Fitting a nanobody to a surface of β-strands

A site made largely of β-strands poses a mixed chemical problem. Exposed backbone groups need hydrogen-bond partners, nonpolar side chains need cover, and nearby charges must be paired or left in water. The target here, a bacterial gamma-butyrobetaine hydroxylase-like N-terminal domain-containing protein, presented such a site to a nanobody. All structures and binding outcomes described below were computed, and none was measured.

Target sequence: MSFWDRIKPTERPLSATEAETSADGLHLRLLWEDGLKTDTSAQHLRQQCPCAGCVDEWTNKRTLDASQVPASLRITQVQPVGNYALSFVFSDGHSTGIYPWKLLRELTQPRG

Starting nanobody: EVQLVESGGGLVQAGGSLRLSCVASGITVSESNLAWYRQPPGNERDWVATIGPYIILRADSVKGRFTVSRDNAKNTLYLQMNSLEPEDTATYYCWDEGNNIWGQGTLVTVSS

The predicted pose of the binder on its target:
């Protein structure tokens, strides 16, 4: 197996085809192209925001104190980012996170 | 030049339905991220739904009563509004995210 076989262009990642915020804005619901339905709280999404203001890119440590994110935090807008990600506007004004499909899938799957 | 022209608004009694249209020129609807917003009298614009090439996103504040769709052959975006309530009274706008272009809006008035 050659080096190039290990660095193949990947097929496009599994993506969502529908996204909906709950009526109170506290949850994000996704329908994935494989039929999976997932639900993630706005609080969890905000706590796991991957942007440079929430994760130090040099140390890869989370700079955001998760306990400071209230359970009442809402999603006020969802936007696609190209064809590879979603971004959110939260009720605290934070909007700088870009959540690729792989991250969204990992954050929303119950597991351990 | 990108233009978006909304139509289909009007006066309707509570419980009724309307379908709004947004005819686009200068862009290809099937390849664009397009959204519906609404502005109630005296209030800010609120996001309603976005449709992109591969995903639909919606605020569930309208509790599944509104459906966004498109007709690629007519280059037209639709908002189907069912079970209308007086709180749905607003000017409805379509928006092209890629060019940051708004339509002129179409007024929906829901009487009790």
């Amino acid at each position: 197996m050659s080096f190039w076989d290990r660095i193949k262009p990947t097929e496009r990642p599994l993506s969502a085809t529908e996204a909906e915020t709950s009526a109170d804005g506290l949850h994000l619901r996704l329908l994935w192209e494989d039929g999976l339905k997932t639900d993630t709280s706005a609080q969890h999404l905000r706590q796991q925001c991957p942007c440079a203001g929430c994760v130090d890119e040099w140390t890869n440590k989370r700079t955001l104190d998760a306990s400071q994110v209230p359970a009442s935090l809402r999603i006020t807008q969802v936007q696609p980012v190209g064809n590879y990600a979603l971004s959110f506007v939260f009720s605290d004004g934070h909007s700088t996170g870009i959540y690729p499909w792989k991250l969204l899938r990992e954050l929303t799957q119950p597991r351990g | 030049e990108v233009q978006l022209v909304e139509s289909g608004g009007g006066l309707v009694q509570a419980g009724g339905s309307l379908r709004l249209s947004c005819v686009a020129s200068g862009i290809t609807v099937s390849e664009s991220n397009l959204a519906w917003y609404r502005q109630p009298p005296g209030n800010e614009r609120d996001w309603v739904a976005t449709i992109g090439p591969y995903i639909i996103l919606r605020a569930d504040s309208v509790k599944g009563r509104f459906t966004v769709s498109r007709d690629n052959a007519k280059n037209t975006l639709y908002l189907q509004m069912n079970s209308l309530e007086p709180e749905d009274t607003a000017t409805y706008y379509c928006w092209d995210e890629g060019n940051n272009i708004w339509g002129q809006g179409t007024l929906v008035t829901v009487s009790s």

Residues are numbered sequentially along each chain, without an antibody numbering scheme. In the starting design, which served as the first lead, binder Ile56, Arg58 and Asp60 paired their backbone with the target strand running from Thr17 to Thr21. Binder Ile55 and Leu57, in CDR2, covered a largely nonpolar patch around target Pro80, while framework residues Tyr37 and Trp47 met target Gln77. Each mutant was made from the current lead and compared with it.

The first change, I55M, had a negative predicted effect. The isoleucine had nestled among target Ala16, Thr17, Glu18, Pro80 and Trp101, whereas the methionine mutant could not be placed reliably. A longer, more flexible chain probably filled this space less well.

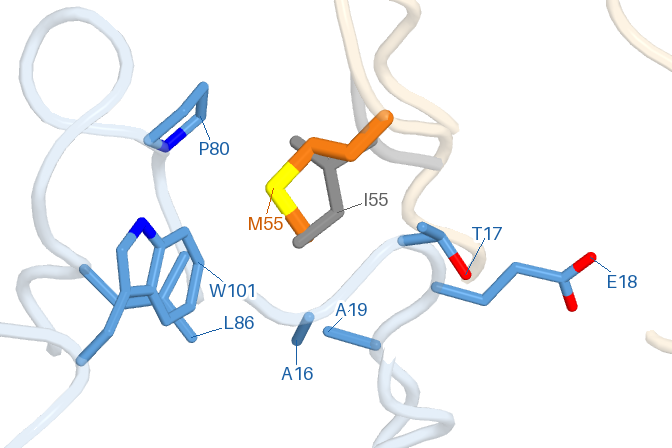
The I55M change, with the old side chain in gray, the new one in orange, and target residues including Ala16, Pro80 and Trp101 in blue. Here and below, any dashes link polar atoms that lie close in one sampled model; a bond that most other predictions lack is treated as absent in the text.

R58I, also in CDR2, was strongly disfavored by the calculation. Arginine had formed salt bridges with target Glu18 and Glu20 and backbone hydrogen bonds with target Ala19 and Thr21. No dependable complex emerged with isoleucine, plausibly because it offered the glutamates no opposite charge.

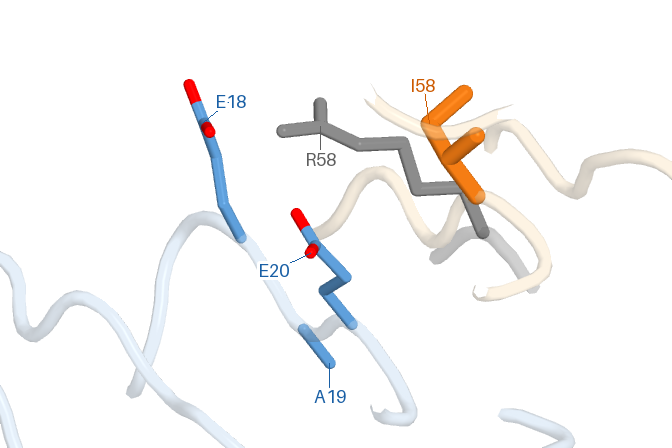
R58I laid onto the earlier design's pose, beside target Glu18, Ala19 and Glu20.

In CDR1, N33D was expected to help, and this mutant became the current lead. Asparagine and aspartate both rested against target Pro80. The change added a negative charge with little difference in shape, but the contacts did not explain the gain.

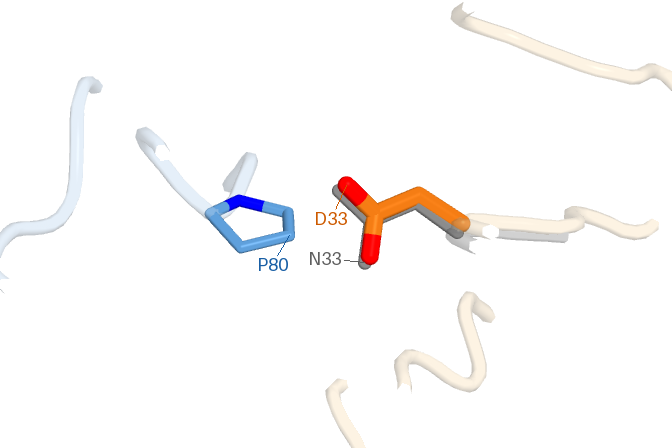
N33D beside target Pro80.

D33Y made the nanobody much less likely to bind, by the model. Tyrosine still touched target Pro80, but salt bridges disappeared between binder Arg58 and target Glu18 and between binder Asp60 and target Arg29. The bulky ring may have shifted the nanobody enough to disturb these distant pairs.

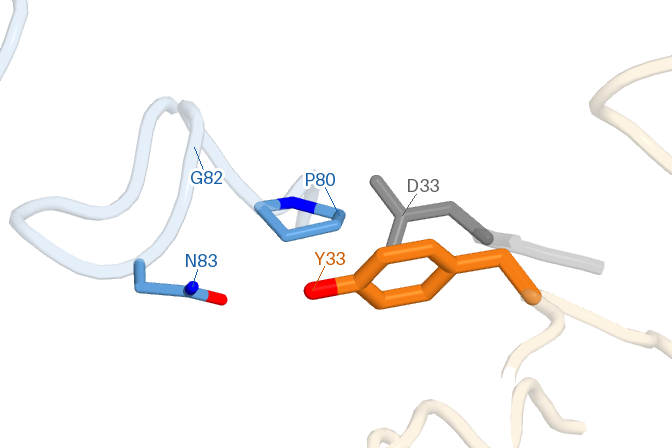
D33Y with target Pro80, Gly82 and Asn83.

The predicted effect of D33N/I56F was strongly negative. Binder Asp33 had touched target Pro80, and the Ile56 backbone had bonded to target Thr17 and Ala19, but the mutant's position was uncertain. It undid the earlier gain and put a ring on the paired strand, so neither change could be blamed alone.

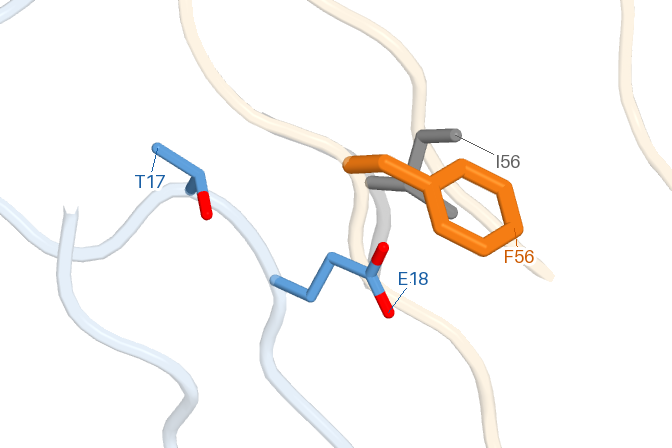
I56F beside target Thr17 and Glu18.

I55Y/L57I was expected to hurt badly. In the current lead, Ile55 reached target Ala16 and Trp101, among others, and Leu57 covered target Ala19, Val78 and Pro80. The mutant gave no trustworthy arrangement. Either the large phenol ring or the relocated branch could have spoiled the fit.

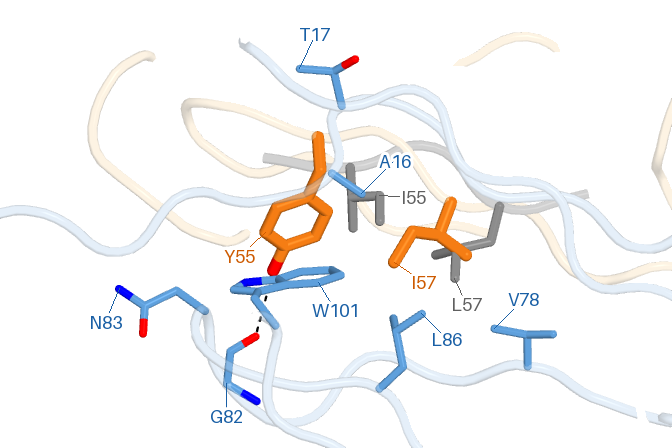
I55Y/L57I among target residues including Ala16, Val78, Leu86 and Trp101.

G52A/L57T was favored by the calculation, and both CDR2 changes were carried forward. Glycine had made no lasting contact, whereas alanine reached target Pro80. Threonine kept leucine's contacts with target Ala19, Val78 and Pro80 and added a hydrogen bond to the Val78 backbone. Binder Thr50 and Ile55 also settled against that proline as Asp33 drew away. Closer packing and the new bond may both have contributed, but neither change was tested alone.

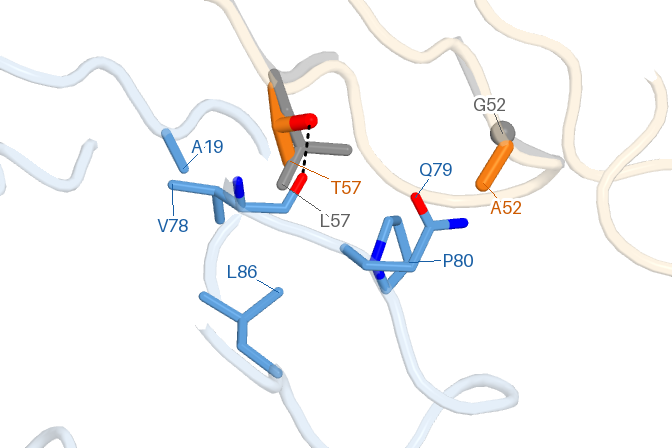
G52A/L57T near target Ala19, Val78 and Pro80.

With I56Q, the nanobody was far less likely to bind, by the model. Ile56 had engaged target Thr17 and Ala19 through its backbone, which glutamine could in principle also do, yet no clear binding mode remained. Isoleucine is β-branched and favors extended strands, so it may have held that backbone in shape.

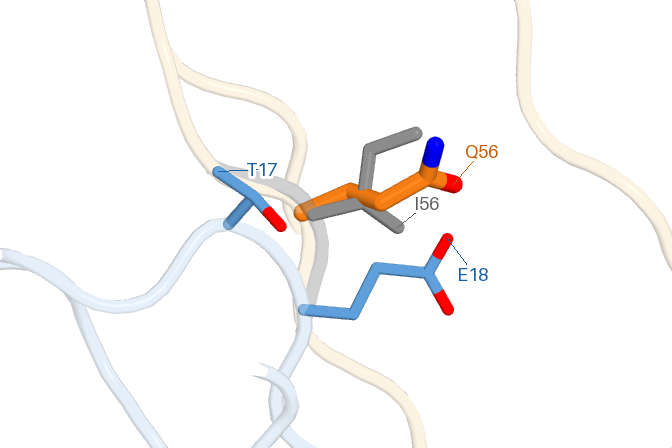
I56Q beside target Thr17 and Glu18.

The calculation heavily disfavored I55Q. Isoleucine's packing between the target strand, Pro80 and Trp101 gave way to an unresolved interface. Burying an amide costs its hydrogen bonds to water, and this patch probably offered little in return.

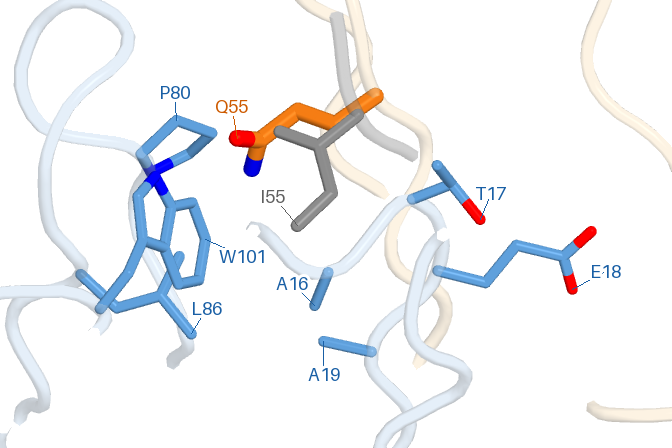
I55Q laid onto the earlier design's pose, near target Ala16, Pro80 and Trp101.

I55L/T57L had a large negative predicted effect. Ile55 and Thr57 had shared the surface around target Pro80, and the mutant could not be located there with confidence. Leucine altered the branching at binder position 55 and removed the hydroxyl at 57 that could bond to target Val78. Either difference might have mattered.

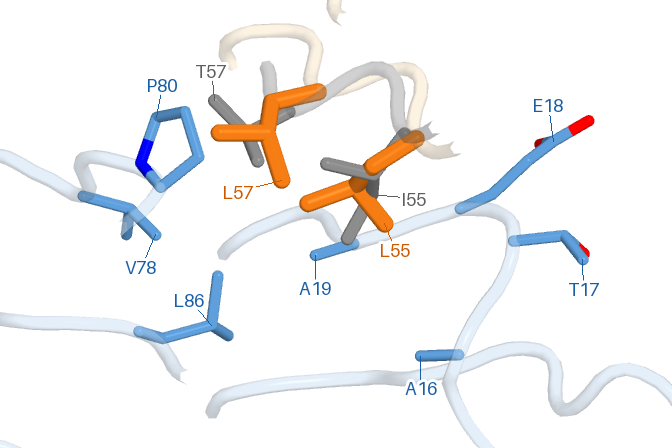
I55L/T57L with target residues including Ala19, Val78 and Pro80.

T50L, in CDR2, was expected to hurt severely. Threonine had lain against target Pro80, while leucine yielded no reliable placement. With binder Ala52, Ile55 and Thr57 already around that ring, there may have been no room for a larger side chain.

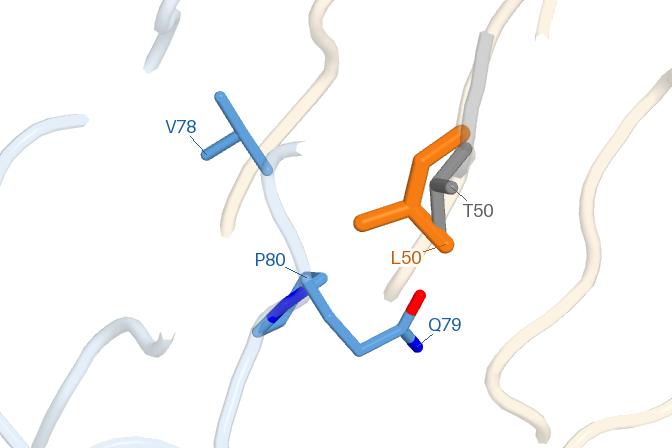
T50L laid onto the earlier design's pose, beside target Val78, Gln79 and Pro80.

P53K left the nanobody much less likely to bind, by the model. The proline had no persistent target contact and the mutant had no well-defined complex, so contacts did not explain the loss. Proline restricts the backbone and may have shaped the CDR2 turn.

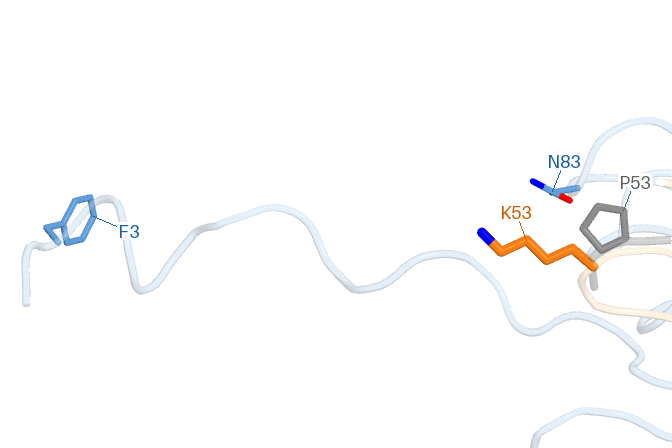
P53K near target Phe3 and Asn83.

For P53T/Y54I, the predicted effect was sharply negative. Binder Tyr54 had leaned on target Asn83, with Pro53 making no steady contact, and the mutant's interface was uncertain. Losing the proline was a plausible cause, as in P53K, although the tyrosine replacement could also have contributed.

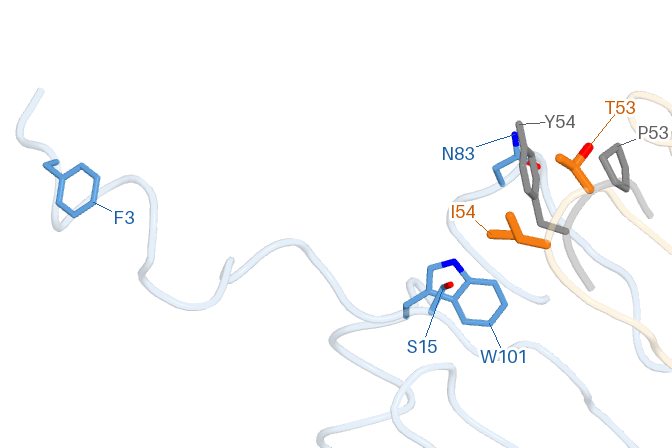
P53T/Y54I with target Phe3, Ser15, Asn83 and Trp101.

I56G was strongly disfavored by the calculation. The backbone pairing with target Thr17 and Ala19 could no longer be assigned with confidence. Glycine is very flexible and a poor strand former, which fitted the idea that isoleucine organized this segment.

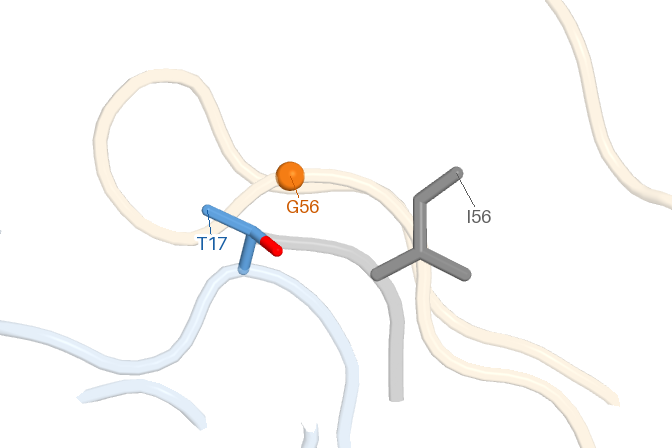
I56G laid onto the earlier design's pose, beside target Thr17.

At the same position, I56H was expected to hurt greatly. No convincing arrangement replaced isoleucine's pairing with the target strand. Side-chain bulk alone was apparently no substitute for a nonpolar, β-branched residue.

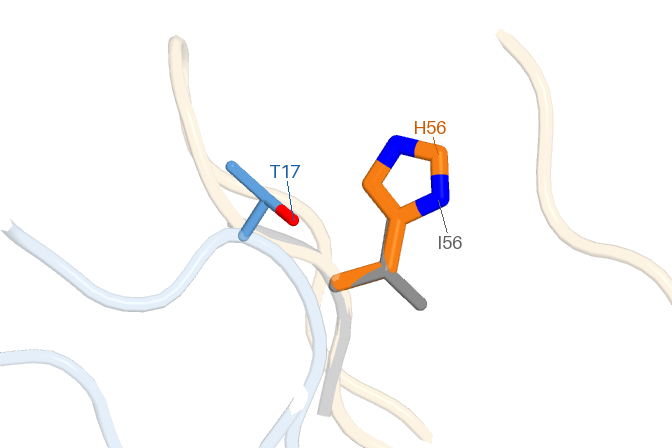
I56H beside target Thr17.

Y54K had a positive predicted effect and joined the current lead. Lysine lay against target Asn83, a loop residue, just as tyrosine had. A flexible, charged chain may have suited this spot better than a ring, though no new contact accounted for the improvement.

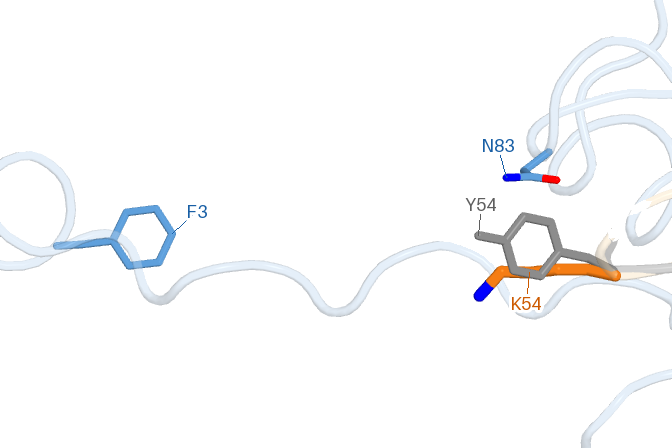
Y54K near target Phe3 and Asn83.

D33N/W95H made the nanobody more likely to bind, by the model, and both changes were kept. Binder Asp33 had by now only grazed target Gln79 and Pro80, whereas asparagine hydrogen-bonded to the Pro80 backbone; its amide can donate such a bond, which a carboxylate cannot. In CDR3, Trp95 had brushed target Gln79, and histidine made no regular contact. Meanwhile, binder Tyr37 gained packing against target Gln77, and binder Glu97 gained a hydrogen bond to it. The credit could not be divided, and the earlier result for N33D suggested that the preference at position 33 might depend on its surroundings.

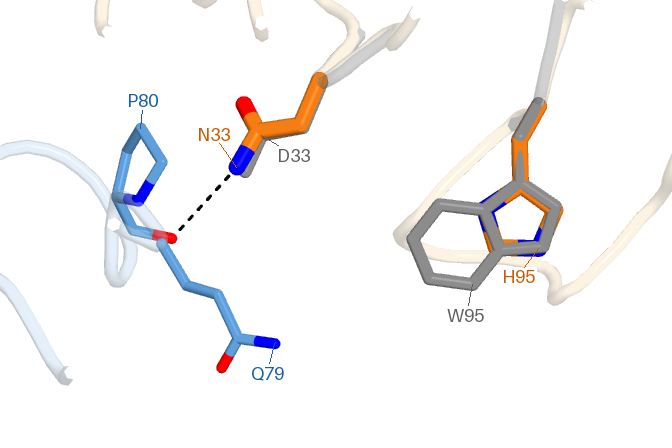
D33N/W95H with target Gln79 and Pro80.

This mutant was the best design overall. It differed from the start by G52A/Y54K/L57T/W95H, had a confidently predicted interface, and was far more likely to bind, by the model.

Final nanobody: EVQLVESGGGLVQAGGSLRLSCVASGITVSESNLAWYRQPPGNERDWVATIAPKIITRADSVKGRFTVSRDNAKNTLYLQMNSLEPEDTATYYCHDEGNNIWGQGTLVTVSS

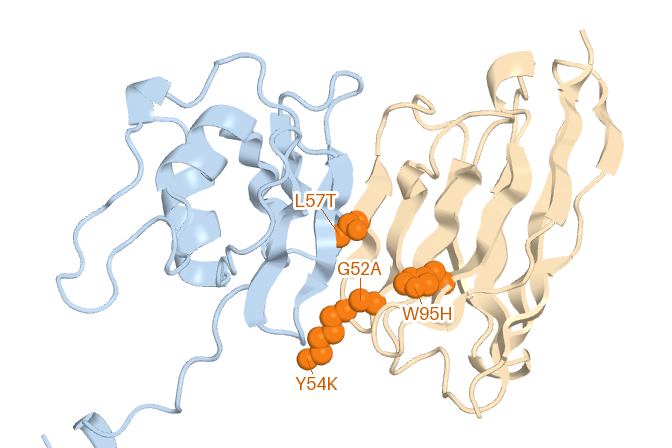
The whole final complex, with the target in pale blue, the binder in pale orange, and side chains that differ from the start as orange spheres.

Against this target, the predictions favored a binder whose CDR2 paired with the target strand from Thr17 to Thr21. They preferred isoleucine at binder position 55 to pack against target Pro80 and Trp101, isoleucine at 56 probably to support the strand, and arginine at 58 to meet target Glu18 and Glu20. Around target Pro80 they favored compact binder residues, namely Thr50, Ala52 and Thr57, with the last also bonding to the backbone of target Val78. Binder Pro53 and Lys54 suited the turn, Asn33 was favored together with His95, and Tyr37, Trp47 and Glu97 engaged target Gln77. The predictions argued against bulky side chains at binder positions 33 and 50, loss of the proline at 53 or the arginine at 58, and every replacement tried for Ile55 or Ile56.